Substitutions in a minibinder against an ArsR family transcriptional regulator from Bacillales

Target sequence: MALTTEQIAAISKALSDPIRLRILDLIQAGYDQLSSSPPVTCCTGGVCVCDIQDALGMAQSKVSYHLRELKNAGLVNETKVGKWNFYMINYFTLKMFQEELQHRYNGGAENDATKLGDSESNRAGSA

Starting binder sequence: SEESEEDAEAISELFRRLYELIEALDAAYDDGDGDDDGEEEQLRQQIIQIVQLILRLILRSPQS

A model of the two together, with the target as the first chain:
């Protein structure tokens, strides 16, 4: 399944903030690397907003804003357990993004020369 | 850690550049008439460089 140029741009923009990258790292690492414990233990593998807030030293509204940006780009999934909102990495989106970048701009990864042109479905012909 | 924060700033800058280059490429393509090769090719080469760095970091990060 291929991503559109608009989706690639949206994902790139969402990842263009160091705060959002740190949030993704926290979510990926989970509570193993946080100094706090999850509010519930039967979880989704995700991280709660309050724990991200604590780890980053940020106001909740700022963390929530960044999480919304990540969610809108499809980079995280939100899951509700009771009144708690947990966020987990959407690895499917990241894999599609990586594969699309390779397809369009890196030609299969081993040699970066001319392969970009061959893999681009929007380019003319079978060159 | 401090190393992780510096990595996040560097990585986010790569994505910001990628975003800007994609937007610039889209603008250049809209101006082109099918034979526009110079501006788009320069933008594509810059995108290729950025993408290679990004893919290295994404692949090194455990399923990030």
């Amino acid at each position: 399944m291929a991503l559109t140029t608009e989706q690639i741009a949206a994902i790139s923009k969402a990842l263009s903030d160091p705060i959002r990258l740190r949030i993704l790292d926290l979510i990926q690492a989970g509570y193993d690397q946080l100094s706090s414990s999850p509010p519930v233990t039967c979880c989704t593998g995700g991280v709660c907003v309050c724990d991200i807030q604590d780890a980053l030293g940020m106001a909740q509204s700022k963390v929530s804003y960044h999480l919304r940006e990540l969610k809108n780009a499809g980079l995280v999934n939100e899951t509700k357990v009771g009144k708690w909102n947990f966020y987990m990495i959407n690895y499917f989106t990241l894999k599609m993004f990586q594969e699309e970048l390779q397809h369009r701009y890196n030609g299969g990864a081993e040699n970066d020369a001319t392969k970009l042109g061959d893999s681009e479905s929007n380019r003319a012909g079978s060159a | 850690s401090e190393e992780s924060e510096e990595d996040a700033e560097a990585i986010s800058e790569l994505f910001r550049r990628l975003y800007e280059l994609i937007e610039a490429l889209d603008a250049a393509y809209d101006d082109g008439d099918g034979d526009d090769d110079g501006e788009e090719e320069q933008l594509r080469q810059q995108i290729i460089q950025i993408v290679q760095l990004i893919l290295r970091l994404i692949l090194r990060s455990p399923q990030s």

All structures and changes in binding described here were predicted by computation, and none was confirmed experimentally.

Step 1. The starting binder, the first reference, received Ile11Pro + Leu55Val. Ile11, in its first helix, had touched target Leu21; Leu55, in its second, had met target Gln98, Gln102 and Asn106. Per the model, binding fell sharply. No reliable arrangement of the complex emerged. Proline probably disrupted the helix, although valine's shorter reach may also have mattered.

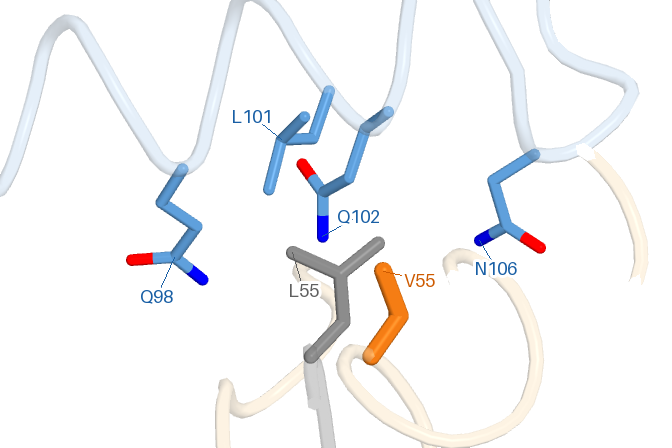
Leu55Val near target Gln98, Leu101, Gln102 and Asn106, with the old side chain gray, the new one orange and target residues blue. Dashes in these pictures mark polar contacts in a single prediction; the text follows the consensus of the predictions, so the two can differ.

Step 2. Ile22Phe + Val51Met enlarged two hydrophobic side chains. Ile22 had rested against target Ile8 and Ala9, and Val51 against target Leu101 and Tyr105. In this variant, the predicted interaction was greatly weakened. The binder could not be placed with confidence, perhaps because either larger residue crowded a close fit.

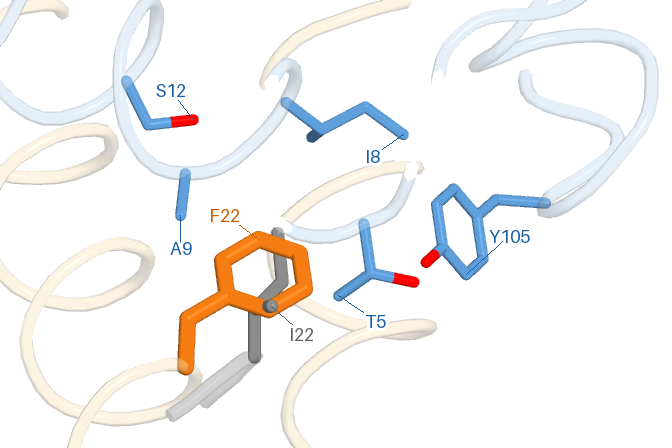
Ile22Phe beside target Thr5, Ile8, Ala9 and Ser12.

Step 3. Arg16Glu + Ile22Asp put acids in the first helix, where Arg16 had touched target Ser16 and Ile22 had covered target Ile8 and Ala9. The binder was then expected to bind far more weakly. Its position was uncertain. Burying a carboxylate against nonpolar residues is costly, which made Asp22 a plausible cause.

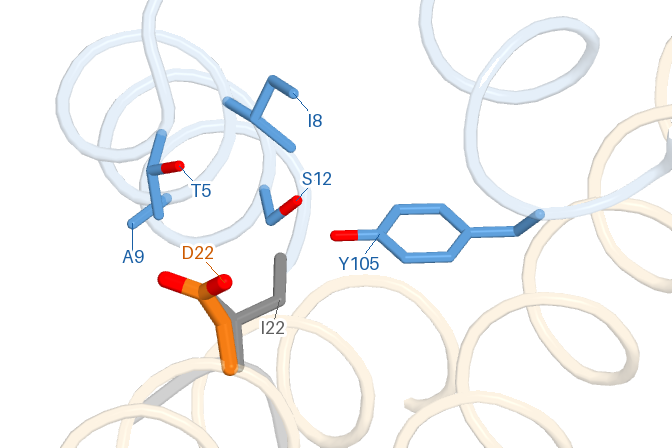
Ile22Asp, overlaid on the earlier pose, near target Ile8 and Ala9.

Step 4. Ala8Ile + Leu18Val altered the same helix. Ala8 had adjoined target Pro18 and Arg22, while Leu18 had reached target Ser12 and Leu101. The variant was predicted to associate much less readily than the reference. No dependable binding mode appeared. Both new residues branch at the beta carbon, which suits helices less well, and valine may have fallen short of target Leu101.

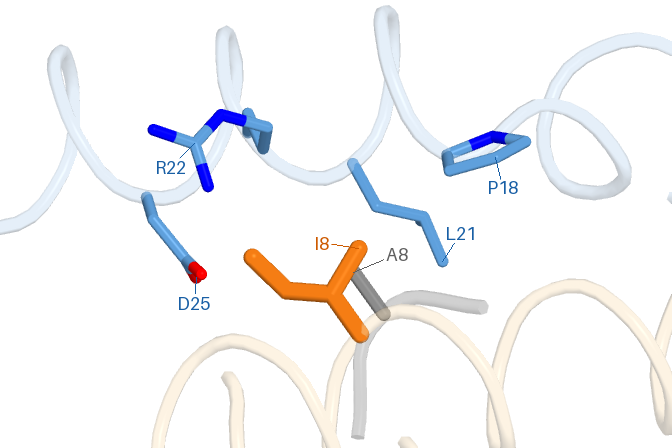
Ala8Ile among target Pro18, Leu21, Arg22 and Asp25.

Step 5. Gln52Asn + Ile54Met changed the second helix, where Gln52 had grazed target Asn106 and Ile54 had no lasting partner. The pair yielded a looser binder in the model. Met54 reached target Leu94, Phe97 and Gln98, but the binder shifted, separating its Ser12, Val51 and Leu55 from target Leu21, Tyr105 and Gln102, respectively. The new contacts apparently did not repay those losses.

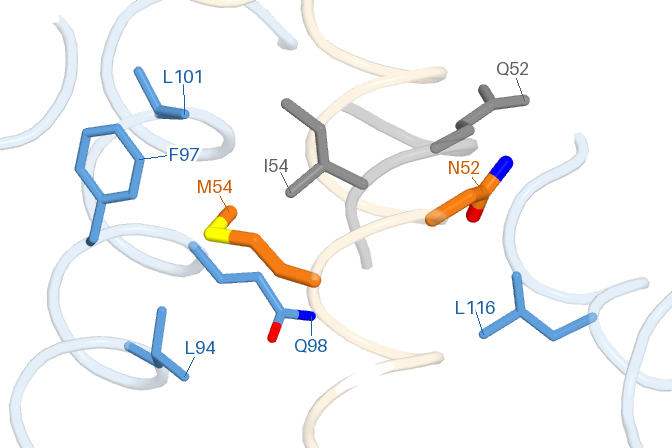
Ile54Met and Gln52Asn, with the old binder overlaid on the new pose, near target Leu94, Phe97 and Gln98.

Step 6. Ile22Gln + Ile47Tyr replaced the isoleucines facing target Ile8 and Ala9 and target Tyr105, respectively. Computed binding dropped steeply relative to the reference. The model settled on no convincing complex. Glutamine's polarity or tyrosine's bulk could have spoiled these hydrophobic contacts.

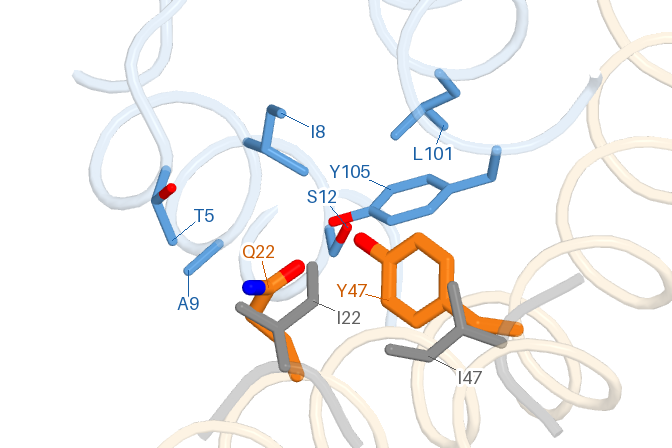
Ile22Gln and Ile47Tyr with target Ile8, Ala9, Leu101 and Tyr105.

Step 7. Ser12Asp + Gln63Glu added two negative charges. Binder Ser12 had nestled among target Ser16, Asp17, Pro18 and Leu21, while Gln63, in the tail, had brushed target Gln28. The modelled interaction was severely weakened. No trustworthy placement remained, possibly because Asp12 brought charge into a tight space beside target Asp17.

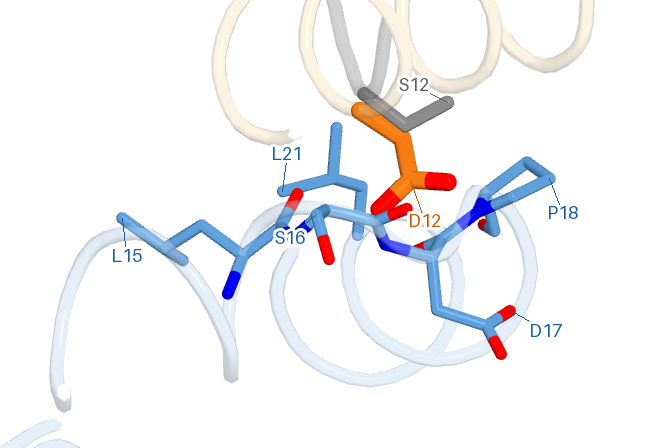
Ser12Asp, overlaid on the earlier pose, near target Ser16, Asp17, Pro18 and Leu21.

Step 8. Ala8Leu + Leu55Phe enlarged one residue in each helix. Ala8 had touched target Pro18 and Arg22, and Leu55 target Gln98, Gln102 and Asn106. Afterwards the binder was predicted to bind more strongly, and it became the reference. Leu8 lay against target Leu21 and Arg22, while Phe55 added target Leu101 to its neighbors. Extra nonpolar burial by either residue probably outweighed the loosened contacts of binder Ser12 and Ile22.

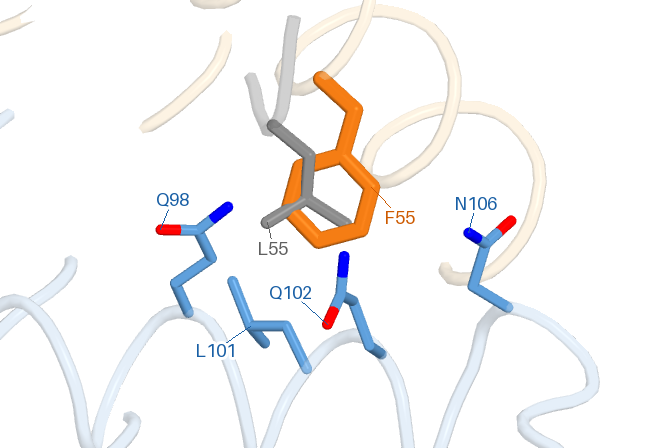
Leu55Phe beside target Gln98, Leu101, Gln102 and Asn106.

Step 9. Tyr19Arg + Phe55Leu removed two aromatic rings. Tyr19 had spanned target Ala9, Ser12 and Lys13, and Phe55 target Gln98, Leu101, Gln102 and Asn106. The variant was expected to associate far less readily. It found no well-defined position. Arginine gave up a flat packing surface and may have been repelled by target Lys13.

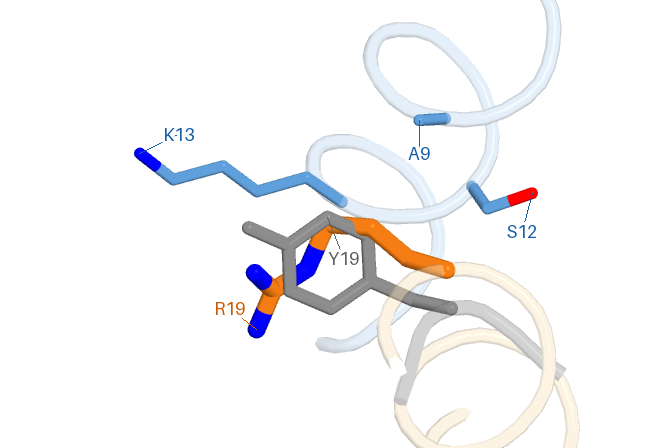
Tyr19Arg facing target Ala9, Ser12 and Lys13.

Step 10. Glu2Leu + Ile22Leu changed Glu2, a loop residue with no regular partner, and Ile22, which now only skimmed target Thr5, Ile8, Ala9 and Ser12. The pair yielded a tighter predicted binder, which became the reference. Leu22 settled against target Ile8 and Ala9, Leu2 met target Asp25, and the backbone of binder Glu3 hydrogen-bonded to that aspartate. A better fit at position 22, an anchored N-terminus, or both could explain the gain.

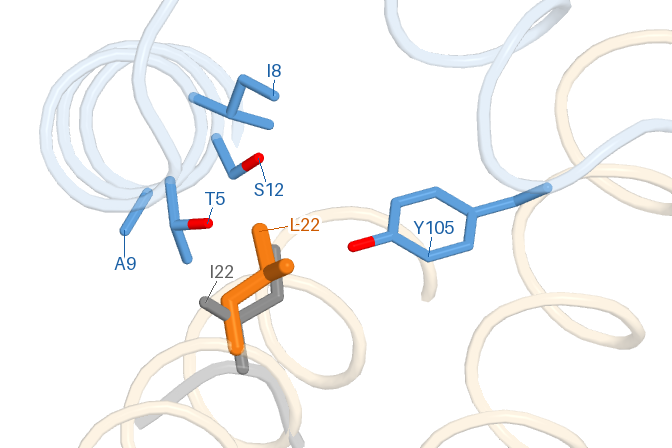
Ile22Leu beside target Thr5, Ile8, Ala9 and Ser12.

Step 11. Ala27Arg + Leu59Arg introduced arginine in each helix, at positions without persistent target contact. Per the model, binding moved neither up nor down appreciably, so the reference stayed. Arg27 remained unengaged, while Arg59 touched target Lys115 and Leu116, a peripheral contact that seemed to add little.

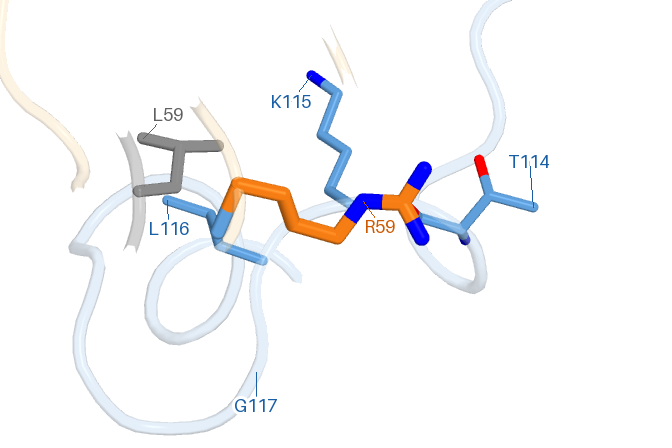
Leu59Arg near target Lys115 and Leu116.

Step 12. Arg16Asn + Tyr19Ile shortened Arg16, which had leaned on target Ser16, and Tyr19, which had covered target Ala9, Ser12 and Lys13. The predicted interaction was much weakened. Asn16 hydrogen-bonded to target Ser16, but Ile19 missed target Ala9, and binder Leu18 lost target Ser12. The new hydrogen bonding apparently could not replace the lost packing.

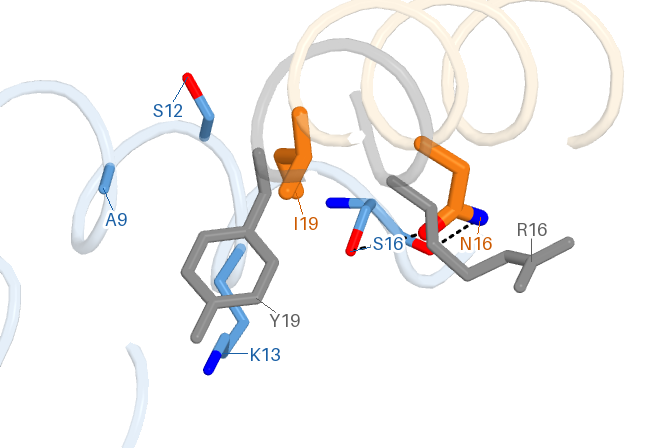
Tyr19Ile and Arg16Asn facing target Ala9, Ser12, Lys13 and Ser16.

Step 13. Ser12Ala + Arg16Gly trimmed binder Ser12, beside target Ser16, Asp17 and Pro18, and Arg16, beside target Ser16. The binder was expected to bind about as strongly as before, and neither substitution was kept. Ala12 retained serine's neighbors, while Gly16 made only glancing contact. Arginine thus seemed dispensable, pointing to Tyr19Ile as the likelier problem in step 12.

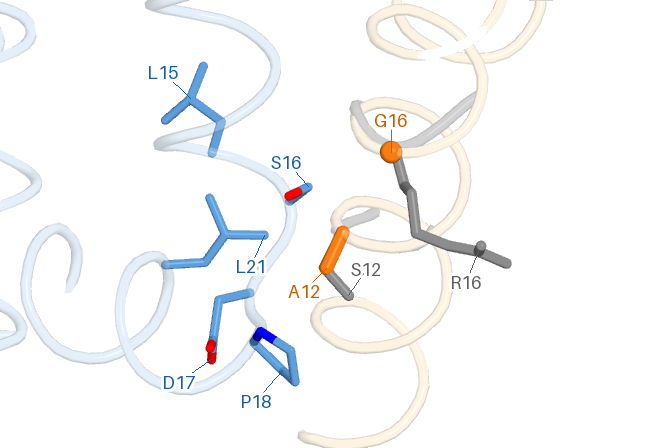
Ser12Ala and Arg16Gly near target Ser16, Asp17 and Pro18.

Step 14. Leu22Gly + Leu25Gly stripped two side chains from the first helix. Leu22 had contacted target Ile8 and Ala9; Leu25 had no stable target partner. The modelled variant associated far less readily. Neither glycine engaged the target, and the binder shifted. Despite new contacts elsewhere, Val51 left target Tyr105 and Phe55 left target Leu101 and Gln102. Lost packing and a floppier helix probably both contributed.

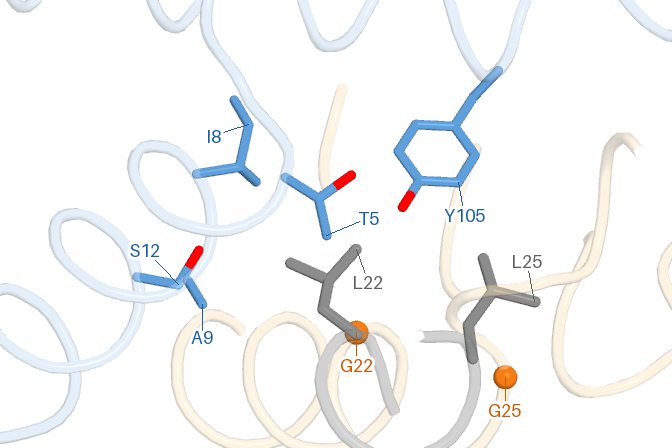
Leu22Gly and Leu25Gly with target Thr5, Ile8, Ala9 and Ser12.

Step 15. Leu18Arg + Glu23Gln replaced Leu18, which had bridged target Ser12 and Leu101, and Glu23, which had lightly touched target Ala9. The pair yielded a much looser predicted binder. The complex became poorly defined, most likely because Arg18 put a long, charged side chain into a largely hydrophobic site.

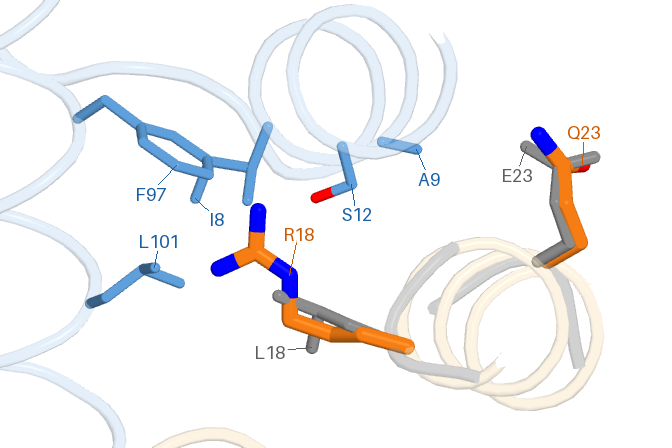
Leu18Arg and Glu23Gln, overlaid on the earlier pose, near target Ala9, Ser12, Phe97 and Leu101.

Step 16. Asp33Leu + Phe55Leu changed Asp33, an unengaged loop residue, and Phe55, which had touched target Gln98, Leu101, Gln102 and Asn106. Computed binding stayed roughly level, and the reference was retained. Leu33 found no partner, Leu55 lost target Gln98, and binder Leu18 slipped off target Leu101. This tolerance of Leu55 suggested that Tyr19Arg drove the loss in step 9, and that Ala8Leu may have mattered more in step 8.

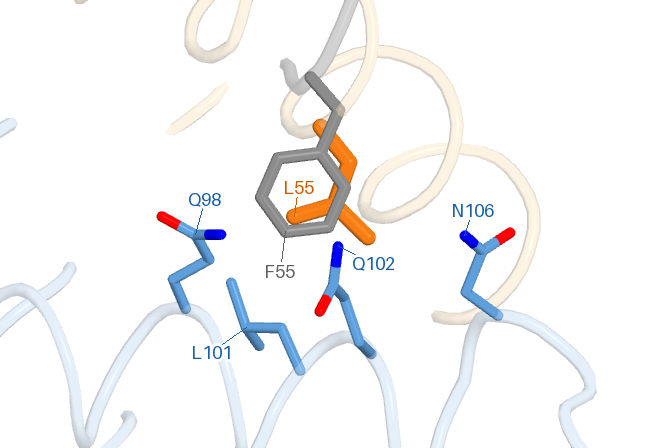
Phe55Leu beside target Gln98, Leu101, Gln102 and Asn106.

Step 17. Glu3Lys + Glu9Arg reversed two charges. The backbone of Glu3, in the N-terminal loop, had hydrogen-bonded to target Arg22 and Asp25, while Glu9, in the first helix, had touched target Pro18. The predicted interaction was strengthened, and this variant became the reference. Lys3 kept only the backbone bond to target Asp25, and Arg9 scarcely reached target Pro18. These contacts did not explain the gain, though reducing the acidic binder's charge near target Asp17 and Asp25 may have helped.

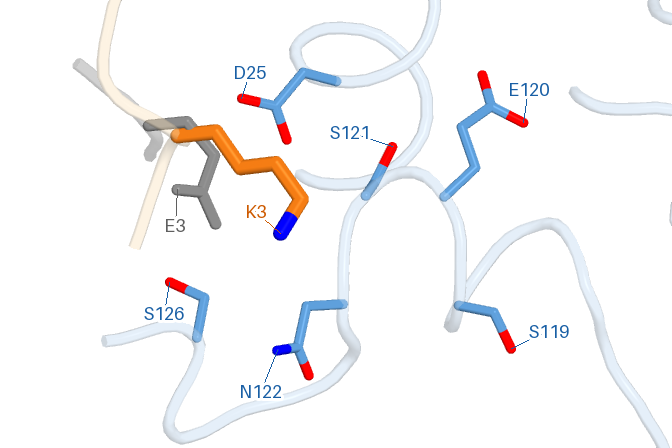
Glu3Lys with target Asp25, Ser119, Glu120 and Ser121.

Step 18. Ser12Ala + Leu59Arg altered binder Ser12, now touching target Ser16, Asp17, Pro18 and Leu21, and Leu59, which lacked a consistent partner. The binder was predicted to bind about as strongly as before, leaving the reference unchanged. Ala12 kept all these neighbors except target Leu21, and Arg59 made no lasting contact. Serine's hydroxyl again appeared unnecessary.

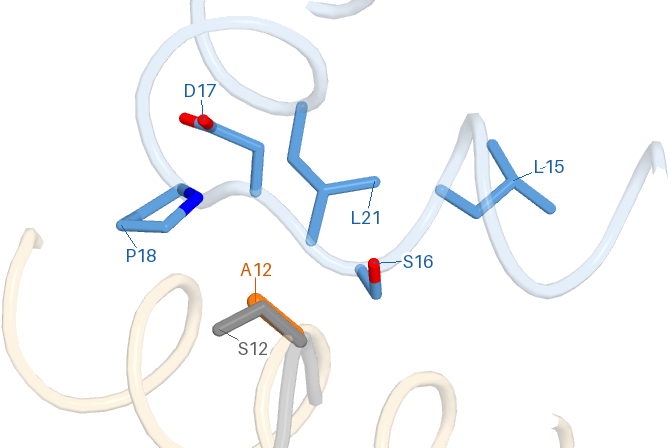
Ser12Ala among target Ser16, Asp17, Pro18 and Leu21.

The best design came from step 17 and carried Glu2Leu + Glu3Lys + Ala8Leu + Glu9Arg + Ile22Leu + Leu55Phe. Its interface was modelled confidently, and its predicted binding far exceeded that of the starting binder.

Final binder sequence: SLKSEEDLRAISELFRRLYELLEALDAAYDDGDGDDDGEEEQLRQQIIQIVQLIFRLILRSPQS

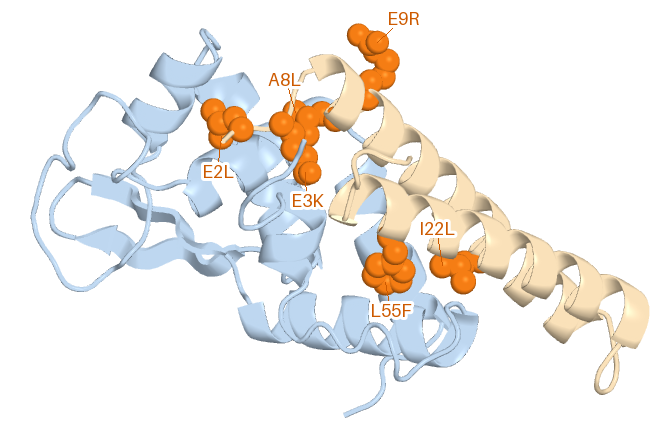
The final complex, with the target pale blue, the binder pale orange and side chains differing from the start as orange spheres.

For this target, the predictions favored a mostly hydrophobic face spread over two binder helices, although paired substitutions left individual contributions uncertain. In the first helix, Leu8 and Ile11 covered target Leu21, Phe15 met target Leu15 and Phe97, and Leu18 reached target Leu101. Position 12 suited a small, neutral serine or alanine, position 19 a tyrosine across target Ala9, Ser12 and Lys13, and position 22 a medium aliphatic residue such as leucine against target Ile8 and Ala9. In the second helix, Ile47, Ile48 and Val51 gathered around target Tyr105, and position 55 accepted phenylalanine or leucine. At the edge, binder Glu5 formed a salt bridge with target Arg22, while Leu2 and the Lys3 backbone held target Asp25.

The predictions disfavored variants with proline in the first helix, charge at positions 12, 18, 19 or 22, shorter side chains at 18 or 19, or an aromatic, polar or glycine residue at 22. New contacts brought no predicted benefit when they displaced the established packing.